Biochemist: Which surface does this 89-residue minibinder cover on its target, the bacterial 33 kDa chaperonin?

The target sequence is MAAVTTNLVAEAAARHKTTHTVTAALGRTLTGTLLLAAGVKELDRLTVQIDCNGPIGGITAEANGRGQVRGYVRNPRADAPLNAQGKFDVRAIVGEGTLYVTYESGFEIGLYREPYRGSVPLISGEIAEDFAYYLSKSEQIPSAVMLGVLVRARANGDHFIEAAGGIMIQIMPGADEQTVRALEESVKRTPQTTTLIRRGARPADLLQAALGDLRFELLEEREVEFACTCSHERALALISAMSLAEIRSMLEEDRGAVMTCHFCNTTYRVQERELAEILQRAEKEG

The starting binder is QRLRLELPPAFTLTWRNREGGKITLILTSRFEEDERGVRRRYTFEYEEEDERGRVIERRRDSFFMSPYELDFEPGFTEEEKERIRRVNR

The two are predicted to dock like this:
């Protein structure tokens, strides 16, 4: 599996107004979550949660089987000095913690099953290695995971995403030792994912670079995007679950309310008329 | 026996009190695992400020939701529980 995620990482960074270092951390997490979700069904949902003690405070990403991902961090303004190589220090803002992966089946059509959840400790806090460790230990699927986000600064102090993407290779049961060794050597020789993407690599080109002389068949190609499932209707549903006193406070004291989704930072203005209708309905039922 | 409505998993709601102070309600959720299985915990955090920005009230409540049950932690009034059940029918 491979993905070019330059545009969706740029969307996430713009929505959350993340620092360069947070953009790298969030972008790697969104890309890794999207690659992991490539194996789930179209109506299923996968959630990645990184609980950590670093300045970023935590990272959450959610993807479906349709190439859509959303996510956020607790502290989008977290930062750290550059590392010894002069690069954004993702490990420094993540620190120590746990990576959780939760699978939900049939959620969108109401055929909800009990979620499955696995977890591993963060072994590096660089995220790609932590995803690989999750696959190896929690799912028992030896894997190679390469994730990259290349952030460039403009002269005016703004930043942009020059390249973002990733490669995830899972070793299936029954693979012979010669094939596994050939894959390991090919992965070691693979240029950085962002270097390939800067040069115009498509997802199939990323796979070819990582697999080397190993043959593969492209089974599916899918568009990817940053997309949230929040809506004005879901905002009204939340308000309908609040106490009558709180609804009256919003209506009588402010004549409205403002609702902000954490996943995408979209705001919804709940209007006086909408609050009055909710209150009237609740009073009739009560 | 399945719950028909998932609550929004992560939202902030704001409005103002009569004195112009800010009221903030934060809904968050996360998956947790215990002997009852894997469930999503929802947490409501309420904070009311006066016009100077001083916090004058703070409240936190949480509950679990799965397709088969709602399980409320202490601190919810019966009115609040019934409203969540009603929206979820």
């Amino acid at each position: 599996m491979a993905a070019v995620t330059t545009n969706l990482v740029a969307e996430a960074a713009a929505r959350h107004k993340t620092t360069h270092t947070v953009t790298a951390a969030l972008g790697r997490t969104l890309t890794g979550t999207l690659l992991l979700a490539a194996g789930v069904k179209e109506l299923d949902r996968l959630t990645v949660q990184i609980d950590c003690n670093g300045p970023i405070g935590g990272i959450t990403a959610e993807a479906n089987g349709r190439g859509q991902v959303r996510g956020y961090v607790r502290n989008p303004r977290a930062d750290a000095p550059l590392n010894a190589q002069g690069k954004f220090d993702v490990r420094a803002i993540v620190g120590e913690g746990t990576l959780y992966v939760t699978y939900e089946s049939g959620f969108e059509i109401g055929l909800y099953r009990e979620p499955y959840r696995g977890s591993v400790p963060l072994i590096s806090g660089e995220i790609a290695e932590d995803f690989a460790y999750y696959l190896s230990k929690s799912e028992q699927i030896p894997s190679a995971v390469m994730l990259g986000v290349l952030v460039r600064a403009r002269a005016n102090g703004d930043h942009f995403i020059e390249a973002a993407g990733g490669i995830m290779i899972q070793i299936m049961p029954g693979a012979d030792e010669q094939t596994v060794r050939a894959l390991e050597e090919s992965v070691k020789r693979t240029p950085q994912t962002t270097t390939l993407i800067r040069r115009g690599a498509r997802p199939a080109d990323l796979l070819q670079a990582a697999l080397g002389d190993l043959r593969f068949e492209l089974l599916e190609e899918r568009e990817v995007e940053f997309a949230c499932t929040c809506s004005h209707e879901r905002a009204l549903a939340l308000i309908s679950a609040m106490s009558l006193a709180e609804i009256r406070s919003m209506l009588e004291e402010d004549r409205g309310a403002v609702m902000t989704c954490h996943f995408c930072n979209t705001t919804y203005r709940v209007q006086e008329r909408e609050l009055a209708e909710i209150l009237q309905r609740a009073e009739k039922e009560g | 026996q399945r719950l028909r409505l998932e609550l929004p998993p992560a939202f902030t709601l704001t409005w103002r009190n009569r004195e112009g102070g800010k009221i903030t309600l934060i809904l968050t959720s996360r998956f947790e695992e215990d002997e009852r299985g894997v469930r999503r915990r929802y947490t409501f955090e309420y904070e009311e400020e006066d016009e100077r920005g001083r916090v004058i009230e703070r409240r936190r409540d949480s509950f679990f939701m799965s397709p088969y049950e709602l399980d409320f932690e202490p601190g919810f009034t019966e009115e609040e529980k019934e409203r969540i059940r009603r929206v979820n029918r």

Structural biologist: The binder's first strand pairs with the target strand around V258 and T260, beside a helical patch that includes R234, L238 and M242. Its second and third strands reach a target sheet bearing T102, E104 and R117. All the structures and outcomes here are computed, and none has been measured in an experiment.

Biochemist: What does the binder loop edit L5->P do?

Structural biologist: Computed binding is essentially unchanged. Neither leucine nor proline keeps a steady contact with the target. Some contacts disappear elsewhere, including those of binder W15 and R16 with target D254, at no evident cost. The start remains the reference, the best design so far, on which each new variant is built.

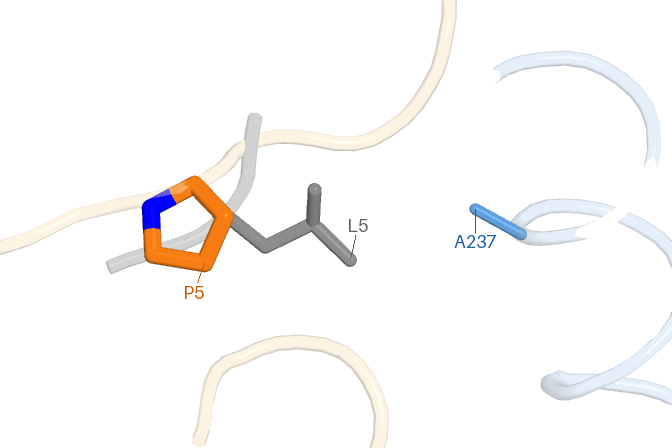
Binder edit L5->P near target A237, with the old side chain in gray, the new one in orange and the target in blue. Throughout, dashed lines are the polar contacts of just the one model drawn; the text counts only contacts that most of the models share.

Biochemist: How about N17->Y in the first strand with V38->Y in the third?

Structural biologist: The calculation disfavors the pair, which is dropped. Binder N17 only grazes target E253, whereas V38 rests against target P115 and R117 and hydrogen-bonds through its backbone to E114. The variant has no reliable placement on the target. Tyrosine may be too bulky at position 38, but either edit could be responsible.

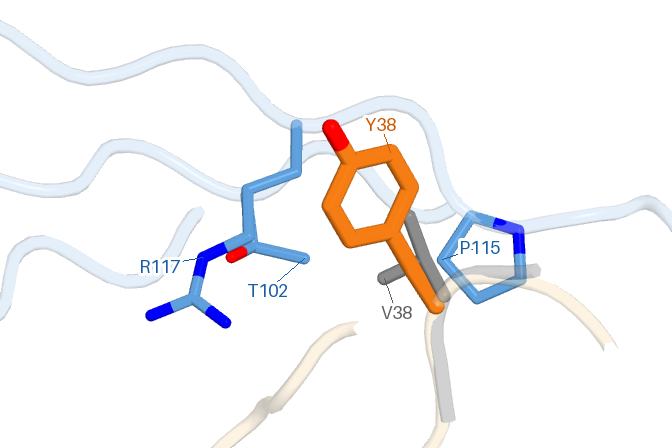
Binder edit V38->Y with target T102, P115 and R117.

Biochemist: And E6->K, in the loop before the first strand?

Structural biologist: That variant is predicted to bind far more tightly and becomes the reference. The glutamate forms salt bridges with target R45 and R234 but also lies near the negative E104. Lysine merely brushes target R234 and A237, while the binder's helix gains contacts with target A237, S243 and L244. Relief of charge repulsion may outweigh the lost salt bridges.

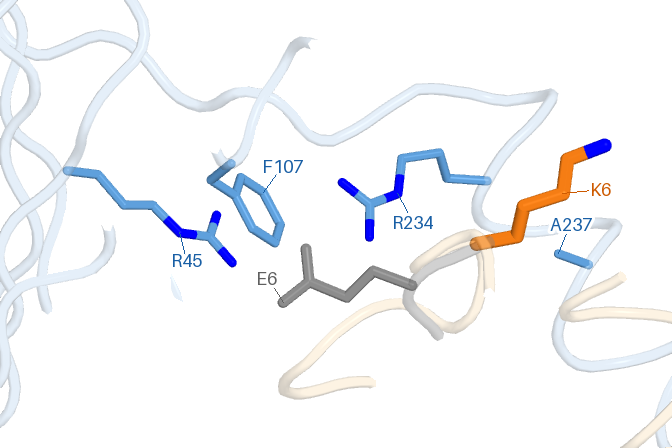
Binder edit E6->K with target R45, F107, R234 and A237.

Biochemist: What happens with F11->I in the first strand?

Structural biologist: Computed binding goes down, so the reference keeps F11. Its ring lies against target C230, A235, Y268 and the stretch from M259 to C261. Isoleucine touches target L238 and M259 and makes a backbone hydrogen bond to H262. Binder L13 also loses target M250, so the branched side chain may sit awkwardly and disturb its neighbors.

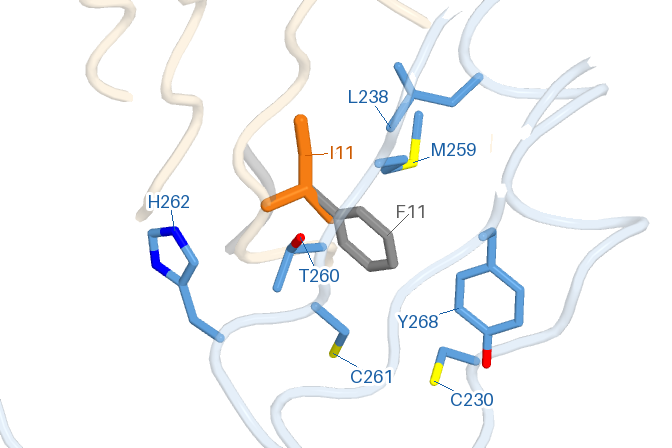
Binder edit F11->I with target C230, L238, M259, H262 and Y268.

Biochemist: And the same substitution in the second strand, F31->I?

Structural biologist: The calculation has no real preference, and the reference stands. Both side chains lie against target T102, E104 and P115. Isoleucine gives up target T47 and replaces a backbone hydrogen bond to R117 with packing. Apparently another hydrophobic side chain can cover this patch.

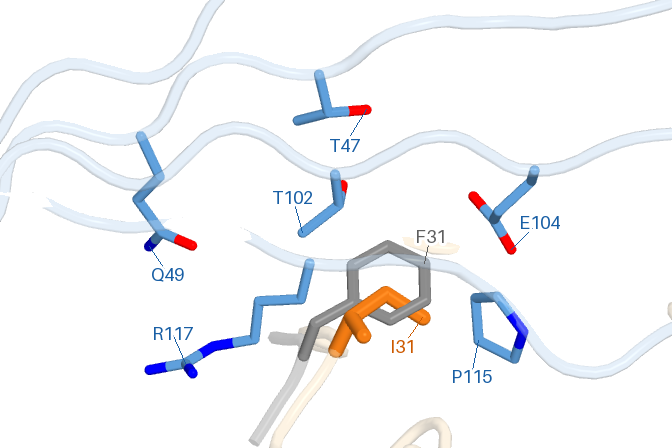
Binder edit F31->I with target T47, T102, E104, P115 and R117.

Biochemist: What about L5->P together with N17->H?

Structural biologist: This pair is favored by the calculation, and both edits are carried forward. In the outgoing reference, L5 contacts target F107 and hydrogen-bonds through its backbone to R234, which proline only skims. Position 17 trades a faint contact with target S249 for one with E253. Nearby, binder W15 and R16 regain target D254, and binder R18 bonds to the backbone of target E252. Proline alone was neutral earlier, but in a different background, so neither edit can take sole credit.

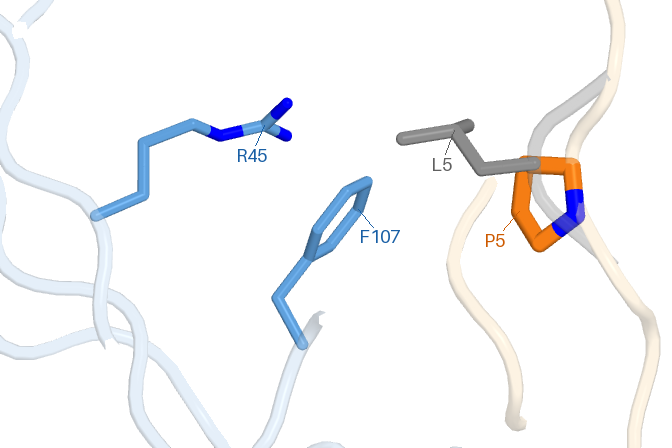
Binder edit L5->P with target R45 and F107.

Biochemist: How does the loop edit P8->V fare?

Structural biologist: It is predicted to bind far more weakly, so P8 stays. Proline sits against target R234 and L238, while valine retains only R234. Binder F11 also loses target C230. Proline's ring restricts the backbone and plausibly holds the loop in a shape that positions the first strand.

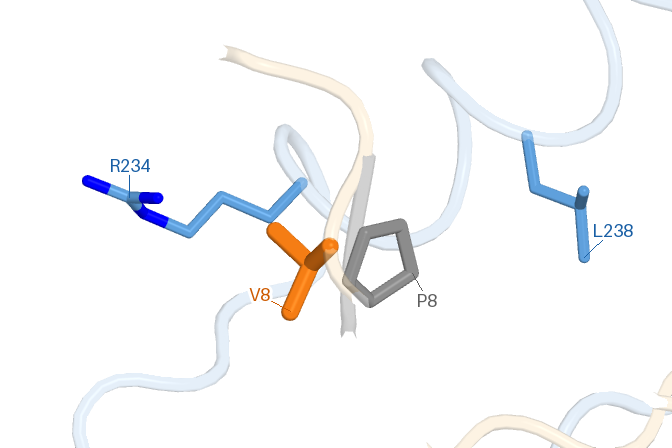
Binder edit P8->V with target R234 and L238.

Biochemist: Suppose H17->N is combined with V87->A in the helix?

Structural biologist: Computed binding falls, and neither edit is kept. Valine spans target A237, S240 and A241, but alanine reaches only A241. Asparagine, like histidine, makes only glancing contact, yet the neighboring binder residues lose their contacts with target D254 and the backbone of E252. The cost could come from either site or both.

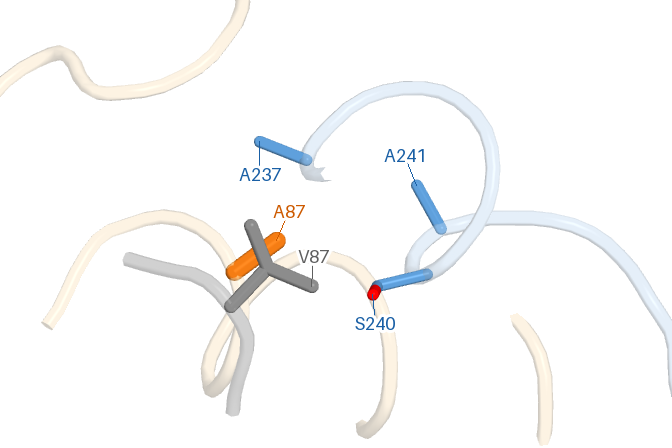
Binder edit V87->A with target A237, S240 and A241.

Biochemist: What does L7->F do in the loop?

Structural biologist: It is disfavored by the calculation and set aside. L7 makes a backbone hydrogen bond to target R234, whereas phenylalanine lies across A237, L238 and A241. Binder P8 and F44 both lose target L238, which suggests that the ring gains its contacts by displacing existing ones.

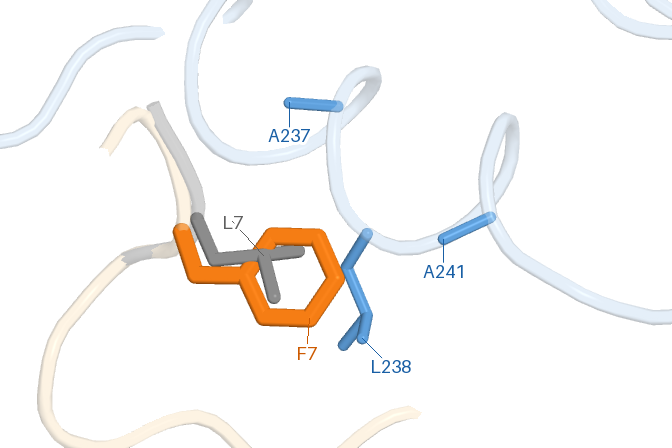
Binder edit L7->F with target A237, L238 and A241.

Biochemist: And F44->L in the third strand?

Structural biologist: Predicted binding stays about level, leaving the reference as it is. Phenylalanine leans on target L238 and leucine hardly reaches it, so that contact alone seems to contribute little.

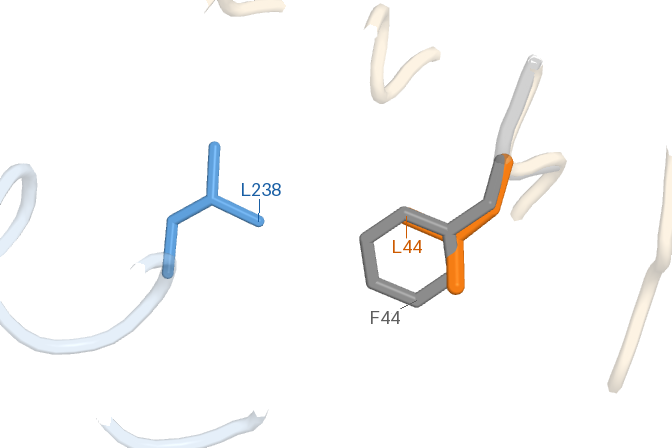
Binder edit F44->L with target L238.

Biochemist: What about E32->Q in the second strand?

Structural biologist: The calculation treats the two about equally, so E32 remains. Either side chain only brushes target R117, and with no salt bridge there, removing the charge probably matters little.

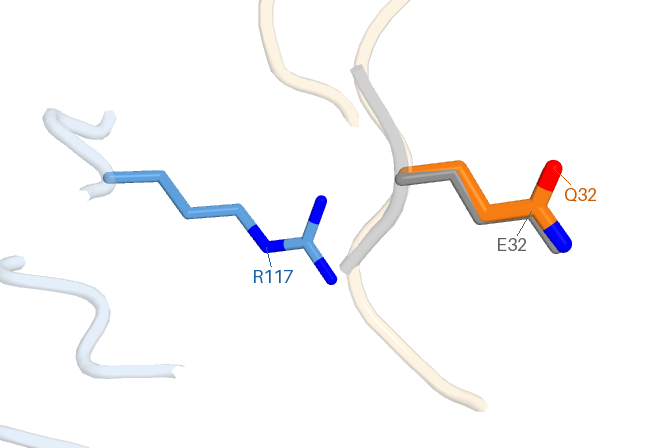
Binder edit E32->Q with target R117.

Biochemist: And next door, F31->K?

Structural biologist: Computed binding drops sharply, and the edit is discarded. F31 covers target T102, E104 and P115, with a backbone hydrogen bond to R117. The lysine variant cannot be placed with confidence, so its contacts are unknown. Since isoleucine is tolerated, I infer that this patch needs a nonpolar partner, despite the charge on target E104.

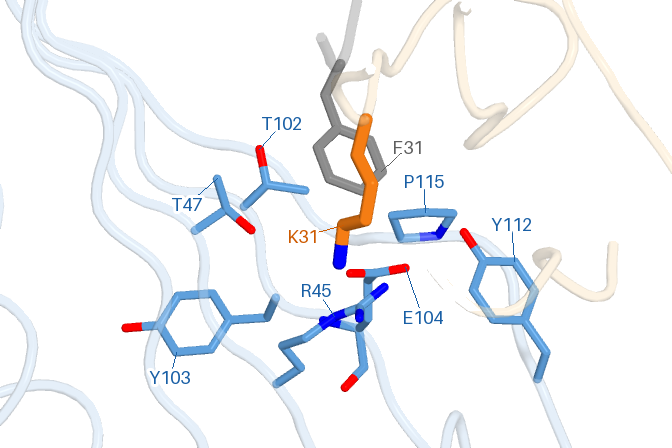
Binder edit F31->K, overlaid on the reference pose, with target T102, E104 and P115.

Biochemist: How about T12->Y in the first strand with I84->A in the helix?

Structural biologist: The calculation strongly disfavors them, and the reference holds. T12 pairs backbone to backbone with target T260 and hydrogen-bonds to H262, while binder I84 scarcely meets target A241. No dependable bound arrangement emerges for the variant. Tyrosine might disrupt the strand pairing, or alanine might weaken the binder's own fold, and this variant cannot separate the two.

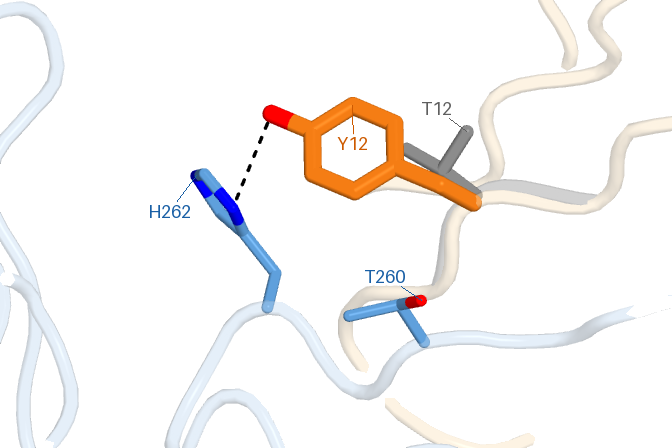
Binder edit T12->Y with target T260 and H262.

Biochemist: What happens with F11->A?

Structural biologist: Computed binding goes up, making this the reference. Of the ring's broad set of target contacts, alanine keeps only M259. Elsewhere, binder L13 gains target L238, binder R40 gains a salt bridge with target E62, and a backbone hydrogen bond to target R234 shifts from binder L7 to P5. A small side chain may let the paired strands settle in a way that neither phenylalanine nor isoleucine allows.

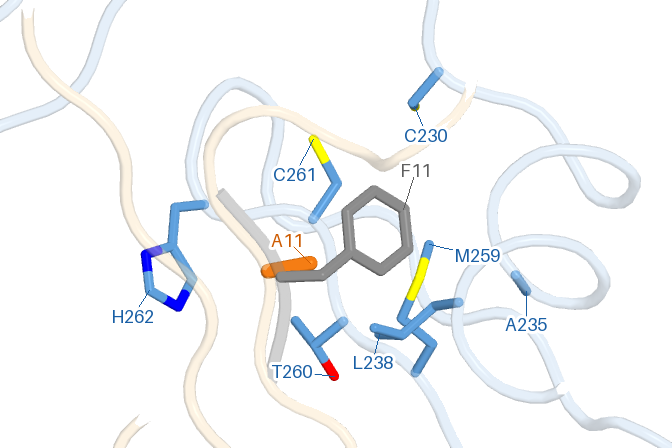
Binder edit F11->A with target C230, A235, L238, M259 and C261.

Biochemist: And H17->R in the first strand?

Structural biologist: It is predicted to bind about as tightly, so H17 stays. In this reference, histidine hydrogen-bonds to target E253. Arginine forms a salt bridge there and a hydrogen bond to target S249, but binder R40 loses its bridge to target E62. Those changes may offset each other.

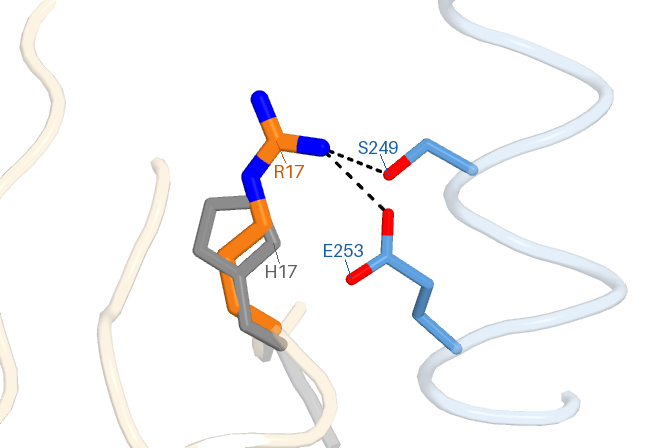
Binder edit H17->R with target S249 and E253.

Biochemist: Which design ranks highest overall?

Structural biologist: The one carrying L5->P, E6->K, F11->A and N17->H. It is predicted to bind far more tightly than the start, and its interface is modelled with confidence.

Its sequence is QRLRPKLPPAATLTWRHREGGKITLILTSRFEEDERGVRRRYTFEYEEEDERGRVIERRRDSFFMSPYELDFEPGFTEEEKERIRRVNR

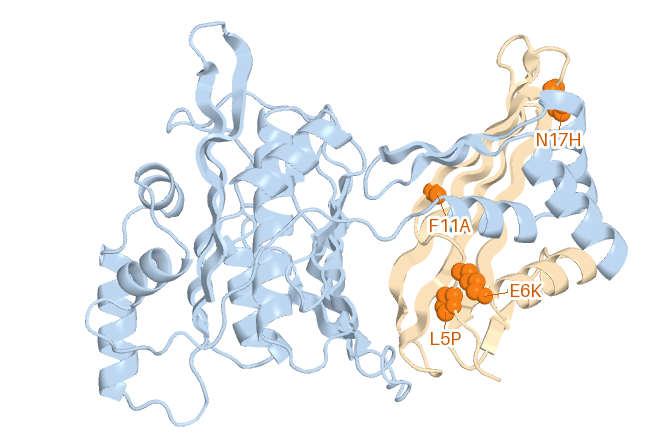
The whole final complex, with the target in pale blue, the binder in pale orange and the side chains that differ from the start as orange spheres.

Biochemist: So what does this target want from a binder?

Structural biologist: The predictions favor a first strand that pairs with the target through binder A10, T12 and T14, with a small residue at 11 and with L13 and W15 covering the nonpolar surface around target M242. In the binder's preceding loop, they favor proline at 8, leucine over phenylalanine at 7, and lysine over glutamate at 6. Binder position 31 needs a hydrophobic side chain, while 32 and 44 tolerate conservative edits. Proline at 5 and histidine at 17 are favored together, and arginine serves about as well at 17.

The predictions argue against isoleucine at 11, valine at 8 and lysine at 31. Keeping binder T12, V38 and V87 is prudent, though that evidence comes only from paired edits. Extra packing or salt bridges at one position need not raise computed binding, so judge each side chain by its effect on the whole interface.